# Mutations in a nanobody designed against an immunity protein 35 domain

The target was an immunity protein 35 domain-containing protein from a Pseudonocardiaceae bacterium.

Target sequence: MNLHVLDETLRRLGIPTTLVSLGSGVDSAWCVVPADSGSWEVYWLSQGTTYSHVVLDDEPTACYCLLGKLVYDQVLAGEFELPG

Starting nanobody, numbered sequentially along the chain: DVQLVESGGGSVQAGGSLRLSCAASGKTFGIVAMGWFRQAPGKEREGVAAGTRGSSTTYYADSVKGRFTVSLDNAENTVYLQMNSLKPEDTALYYCAALLAHIDDLGDLLAYSYWGQGTQVTVSS

This is the structural model for those sequences.
Amino acid sequence: MNLHVLDETLRRLGIPTTLVSLGSGVDSAWCVVPADSGSWEVYWLSQGTTYSHVVLDDEPTACYCLLGKLVYDQVLAGEFELPG
Amino acid sequence: DVQLVESGGGSVQAGGSLRLSCAASGKTFGIVAMGWFRQAPGKEREGVAAGTRGSSTTYYADSVKGRFTVSLDNAENTVYLQMNSLKPEDTALYYCAALLAHIDDLGDLLAYSYWGQGTQVTVSS
Repeated sequence: MNLHVLDETLRRLGIPTTLVSLGSGVDSAWCVVPADSGSWEVYWLSQGTTYSHVVLDDEPTACYCLLGKLVYDQVLAGEFELPG
Repeated sequence: DVQLVESGGGSVQAGGSLRLSCAASGKTFGIVAMGWFRQAPGKEREGVAAGTRGSSTTYYADSVKGRFTVSLDNAENTVYLQMNSLKPEDTALYYCAALLAHIDDLGDLLAYSYWGQGTQVTVSS
């Protein structure tokens, strides 16, 4: 798992690209960003503040973390319910 | 692209009750939580109560615990605030807000992406 595979996975799931930022911080999005130490960060960014901010050891772990956040959000929002 | 419309505000004597409603319309896809915030005259806007769609996770400010109850109607994209045992210090403009992510701090106004125009609640002695 890396940013490239994560991006493709999110598109296949139909998760809106406006809710995610890969590689940099973007407002009103879940962000996955490399840190200086070789670690990786995941957070929700809004109005300059980070929420649910975690630091993870490597890119694959951070990508799976972001995927989990987004999938769970879409389940809560009712976006993965079957028609009918 | 989401419109939030509050209703149910008004004037009540201390000890009374009010129920606020807020309906979300437009592009409501991706709303994970809805909450209530308030701003009293001369004070900063603050979190009051919030609830998460599809989950029992809620937030209440300490000053309203036991008196206020937040609930969501997921089918209608509507959040309610039942306010009991109202006090003069509850007097404020009450805003509805919508959040697009499940986060640890549901009471932080900076996390919320969409806002209503507010409904006035006035509690007299």

All structures and effects on binding described here were computed, not measured.

## 1. G30N and A111W

As a result of G30N and A111W, much of the predicted affinity was lost. The backbones of binder Gly30 and Ala111 had hydrogen-bonded to target Glu79 and Tyr51, respectively, and Ala111 had rested against that tyrosine. The variant could not be placed reliably on the target. Either larger side chain may have crowded a close backbone approach.

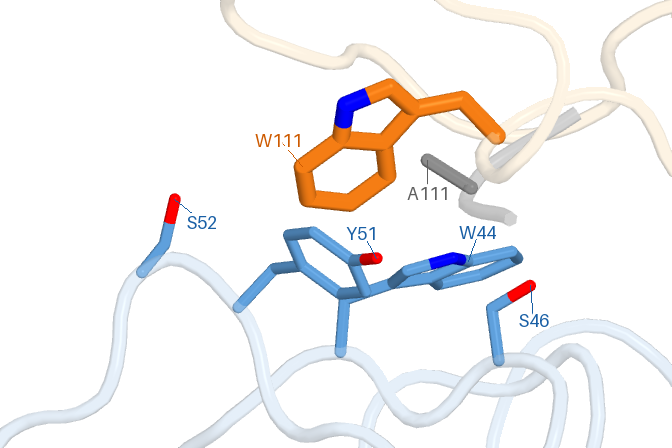
A111W near target Trp44, Ser46, Tyr51 and Ser52, with the old side chain gray, the new one orange and target residues blue. Here and below, any dashes link polar atoms that lie close in one sampled model; the text goes by what most predictions agree on, which may be fewer bonds.

## 2. I31L and L110G

Per the model, I31L with L110G probably did not alter affinity, and the starting design remained the parent sequence. Binder residue 31 only grazed target Ala77 in either form. Binder Gly110 lost the leucine's packing against target Gln47 but kept the backbone hydrogen bonds to Ser46 and Gln47, suggesting that the main chain mattered most here. Binder Leu99 also replaced Leu100 against target Trp44.

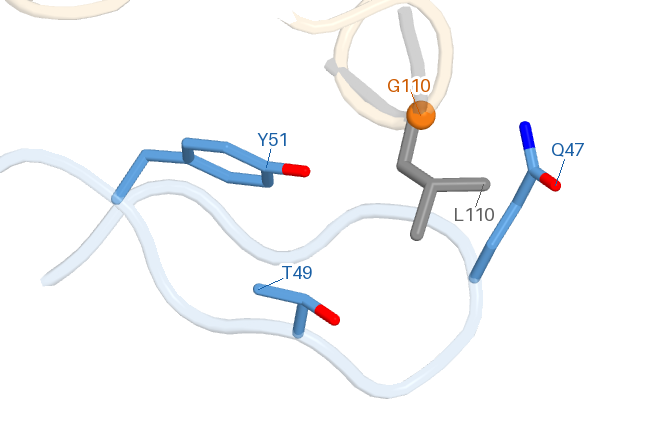
L110G beside target Gln47, Thr49 and Tyr51.

## 3. F29R and D108L

After F29R and D108L, the binder was predicted to hold the target far more loosely than the parent sequence did. Binder Phe29 had lain against target Glu79, while binder Asp108 had both contacted and hydrogen-bonded to target Tyr51. No dependable binding geometry emerged for the variant. A leucine side chain cannot form that hydrogen bond, but its effect could not be separated from the arginine's.

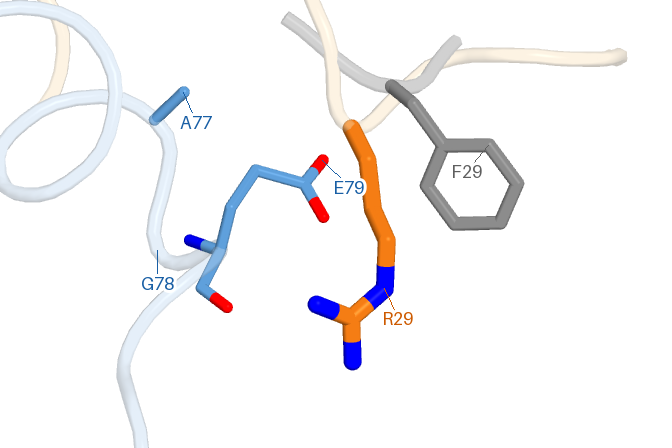
F29R near target Ala77, Gly78 and Glu79, with the variant laid onto the parent's pose.

## 4. T52I and D104A

When T52I and D104A were introduced, the modelled complex was tighter. In CDR2, Thr52 had scarcely reached target Leu76, whereas Ile52 packed against it, a pairing that suits two aliphatic side chains. Binder residue 104 stayed in marginal contact with target Ser52. The new hydrophobic contact was a plausible cause, although removing the aspartate's charge may also have helped. Both mutations were carried forward.

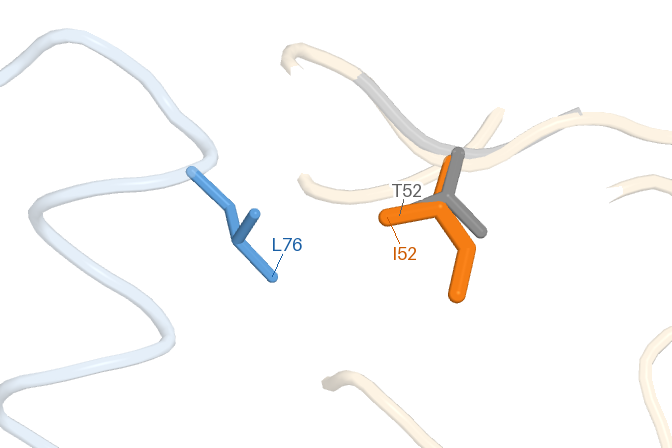
T52I beside target Leu76.

## 5. F29G

In silico, the F29G variant's affinity was on par with that of the parent sequence. The binder's Phe29 had rested on target Pro16 and Glu79. Glycine only brushed Ala77 and Glu79, and binder Gly30 lost its backbone hydrogen bond to Glu79. These CDR1 contacts therefore appeared dispensable in this background. The mutation was not retained.

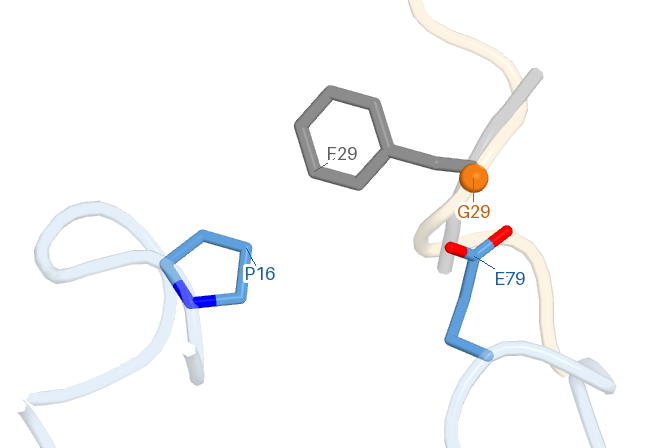
F29G near target Pro16 and Glu79.

## 6. F29V and A101V

As a result of F29V and A101V, predicted affinity fell. Each valine kept its predecessor's target partners: Pro16 and Glu79 for residue 29, and Trp30 and Trp44 for residue 101. However, binder Gly30 lost its bond to Glu79, and binder His102 and Ile103 lost their packing against target Tyr72 and Trp44, respectively. A branched residue at 101 may have displaced CDR3, although that mutation was not tested alone.

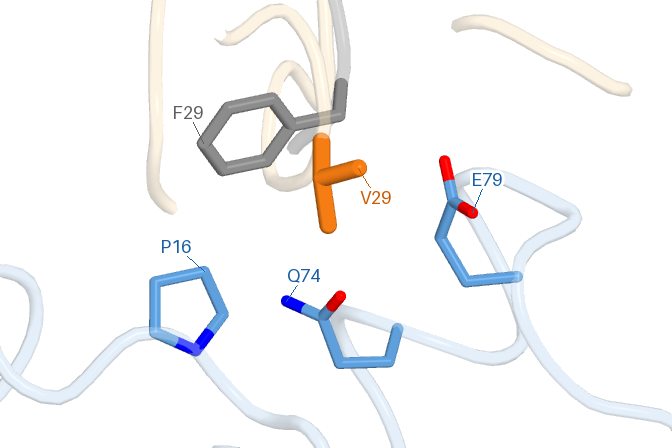
F29V near target Pro16, Gln74 and Glu79.

## 7. S56G

Per the model, S56G probably boosted affinity for the target. Neither residue at this CDR2 position made a lasting target contact, but new hydrogen bonds joined the backbones of binder Gly54, Leu109 and Ala111 to target Leu76, Gln47 and Ser46, respectively. Glycine may have let the loop relax and the binder settle differently. The His102 and Ile103 packing lost in design 6 was lost here too, so that loss alone was unlikely to explain the earlier decline. S56G joined the parent sequence.

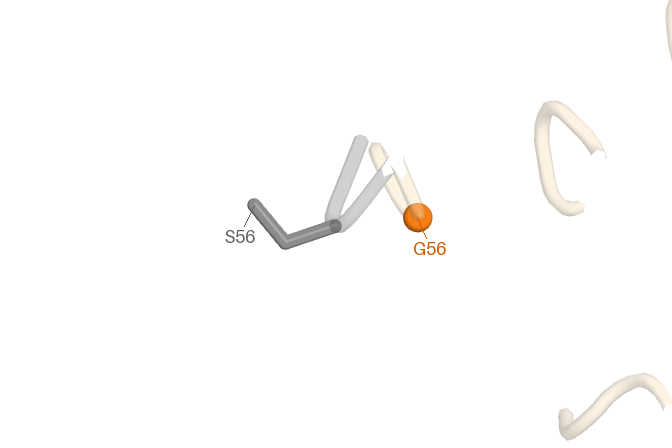
S56G, with the old binder laid onto the new pose and no target residue close enough to be drawn.

## 8. G54A and L109V

After G54A and L109V, the binder was predicted to grip the target more tightly than the parent sequence did. Binder Ala54 preserved the main-chain hydrogen bond with target Leu76 and added packing against that residue. Binder Val109 kept the backbone bond to target Gln47. The added methyl group offered the more visible explanation, though the two effects were not separated. Both mutations were kept.

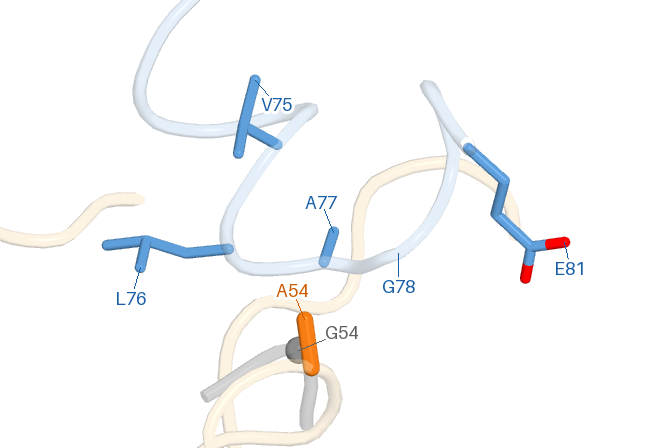
G54A near target Val75, Leu76, Ala77, Gly78 and Glu81.

## 9. A101N and L110H

When A101N and L110H were introduced, the computed complex was much weaker. Binder Ala101 had sat against target Trp30 and Trp44. Asn101 instead contacted Leu19 and Trp44 and made a backbone hydrogen bond to Trp30, while binder Leu100 lost its hold on Leu19. Binder His110 kept its backbone bonds but no longer packed against target Gln47, a loss tolerated in design 2. A polar amide in this hydrophobic patch was thus the likelier, though unproven, cause.

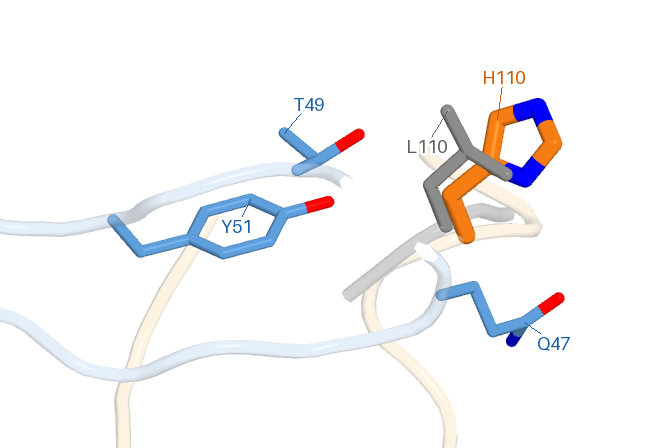
L110H beside target Gln47, Thr49 and Tyr51.

## 10. A54P

In silico, the A54P variant's affinity declined sharply relative to the parent sequence. Both the main-chain hydrogen bond and the packing with target Leu76 disappeared, leaving only a glancing contact, and binder Val109 lost its bond to target Gln47. Proline has no amide hydrogen and restricts backbone geometry, and either property could have broken this CDR2 attachment.

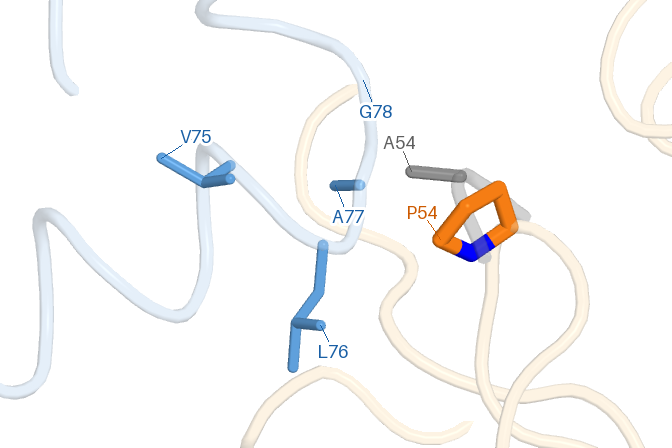
A54P near target Val75, Leu76, Ala77 and Gly78.

## 11. I31R

As a result of I31R, a large part of the predicted affinity was lost. Like isoleucine, the binder's Arg31 only skimmed target Ala77, but the nanobody shifted on the target. Binder Gly30, Val109 and Ala111 lost their backbone bonds to target Glu79, Gln47 and Ser46, respectively. Direct contacts did not explain the shift. Since leucine had been tolerated, a hydrophobic residue here may have supported the shape of CDR1.

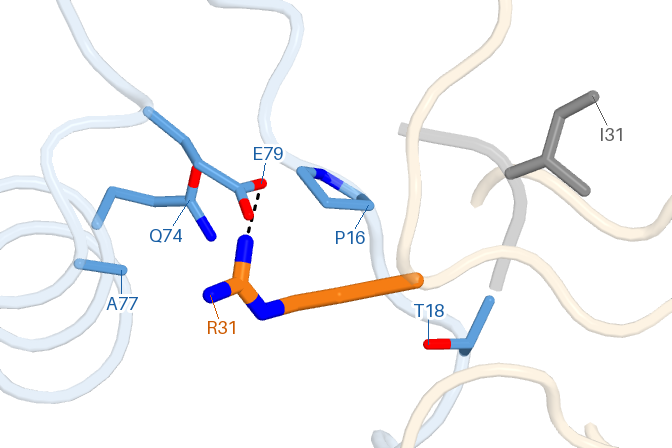
I31R near target Pro16, Thr18, Gln74, Ala77 and Glu79, with the old binder laid onto the new pose.

## 12. H102Y and L110R

Per the model, H102Y with L110R probably left affinity unchanged. Binder Tyr102 reproduced the histidine's backbone hydrogen bond to target Asp73 and its contact with Leu76, suggesting that either ring could serve. Binder Arg110 retained the backbone bonds to target Ser46 and Gln47 and still lay against Gln47. Neither mutation was adopted.

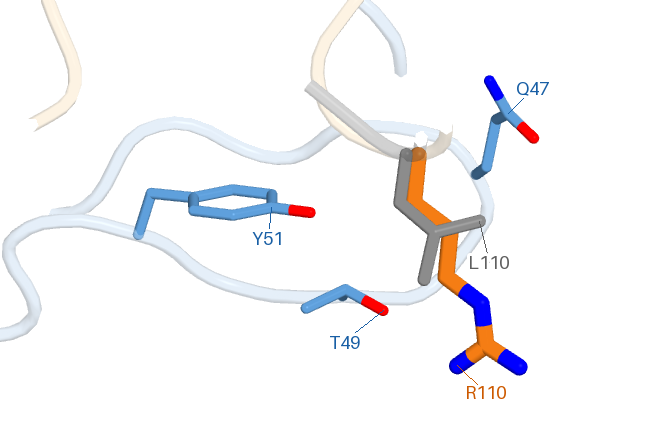
L110R beside target Gln47, Thr49 and Tyr51.

## 13. A54L and S113R

After A54L and S113R, the binder was expected to hold the target more loosely than the parent sequence did. Binder Leu54 kept its interactions with target Leu76 and also reached Val75. At binder position 113, the serine's hydrogen bond to target Ser28 gave way to simple packing. Nearby, binder Val109 and Tyr112 lost backbone bonds to target Gln47, as did Ala111 to target Ser46. Either bulky residue may have unseated this stretch of CDR3.

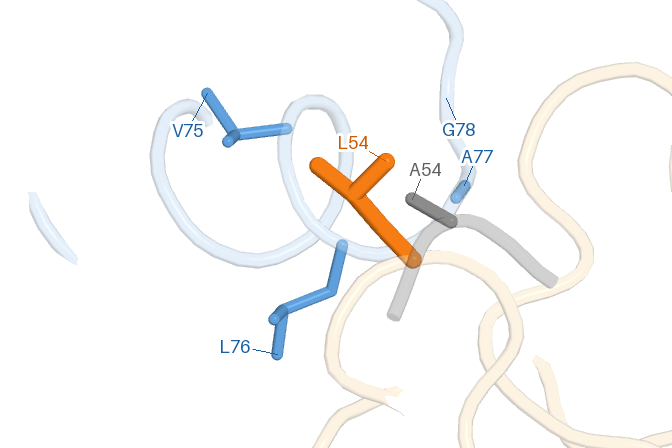
A54L near target Val75, Leu76, Ala77 and Gly78.

## 14. L100S and A104I

When L100S and A104I were introduced, the modelled complex was weaker. Binder Leu100 had nestled against target Leu19 and Trp44, which the small, polar serine hardly reached. Binder Ala104 had by now come to rest on target Tyr51, but Ile104 made no persistent contact. Binder Leu99 gained contact with Trp44, and Val109 lost its bond to target Gln47. Reduced hydrophobic packing at either mutated site could explain the decline.

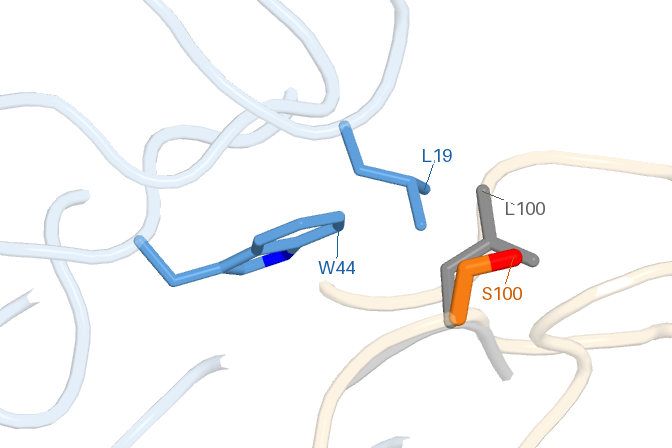
L100S beside target Leu19 and Trp44.

## 15. R53V

In silico, the R53V variant's affinity roughly matched that of the parent sequence. Binder Arg53 had made only slight contact with target Leu76, Ala77 and Glu79, whereas valine settled against Ala77. This small nonpolar contact apparently offered no net advantage, and arginine was retained.

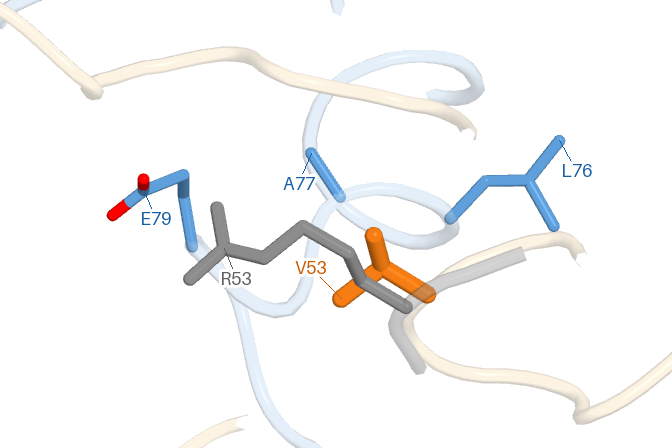
R53V near target Leu76, Ala77 and Glu79.

## 16. L110R

As a result of L110R alone, predicted affinity was neither gained nor lost. Binder Arg110 kept the backbone hydrogen bonds to target Ser46 and Gln47 but gave up the leucine's packing against Gln47. As in designs 2 and 12, this side chain seemed to matter little. The parent sequence was left unchanged.

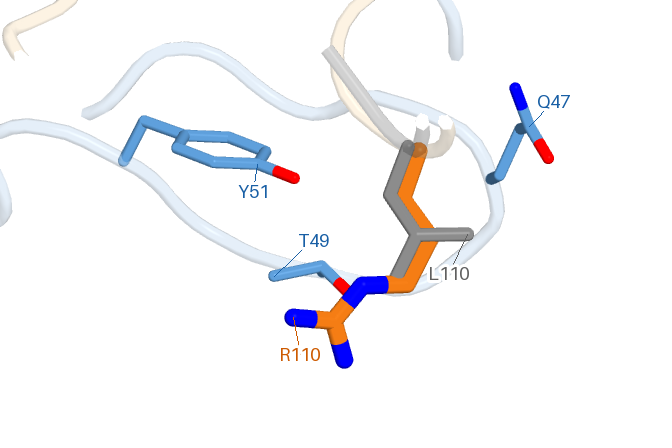
The single mutation L110R beside target Gln47, Thr49 and Tyr51.

## Final design and target preferences

Design 8 was the best overall, carrying T52I, G54A, S56G, D104A and L109V. Its interface was modelled with confidence, and its predicted binding was far better than that of the starting nanobody.

Final sequence: DVQLVESGGGSVQAGGSLRLSCAASGKTFGIVAMGWFRQAPGKEREGVAAGIRASGTTYYADSVKGRFTVSLDNAENTVYLQMNSLKPEDTALYYCAALLAHIADLGDVLAYSYWGQGTQVTVSS

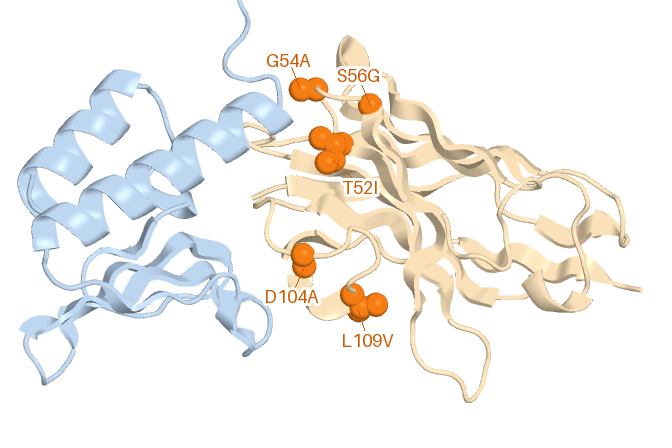
The whole final complex, with the target pale blue, the binder pale orange and side chains that differ from the start as orange spheres.

The predictions favored a binder that covered two hydrophobic regions of the target. At target Leu19, Trp30, Trp44 and Tyr51, CDR3 supplied nonpolar side chains: larger ones at Leu100 and Ile103, and small ones at Ala101, Ala104 and Ala111. At target Leu76, the binder supplied Val32, Ile52, Ala54 and a histidine or tyrosine ring at 102. Glycine was preferred to serine at binder position 56, apparently for an indirect reason.

The favored interface also relied on hydrogen bonds. The binder's backbone engaged target Leu76 from position 54, Asp73 from 102, and Ser46 and Gln47 from the stretch 109–112. Binder Asp108 and Ser113 provided short polar partners for target Tyr51 and Ser28. Binder positions 29, 53 and 110 accepted some very different side chains without benefit.

The predictions argued most clearly against proline at binder position 54 and arginine at 31. Less certainly, because the mutations came in pairs, they disfavored larger residues at 30, 101, 111 and 113, serine at 100, isoleucine at 104, and leucine at 54 or 108. Overall, they favored modest nonpolar additions around target Leu76 that left the backbone hydrogen bonds intact.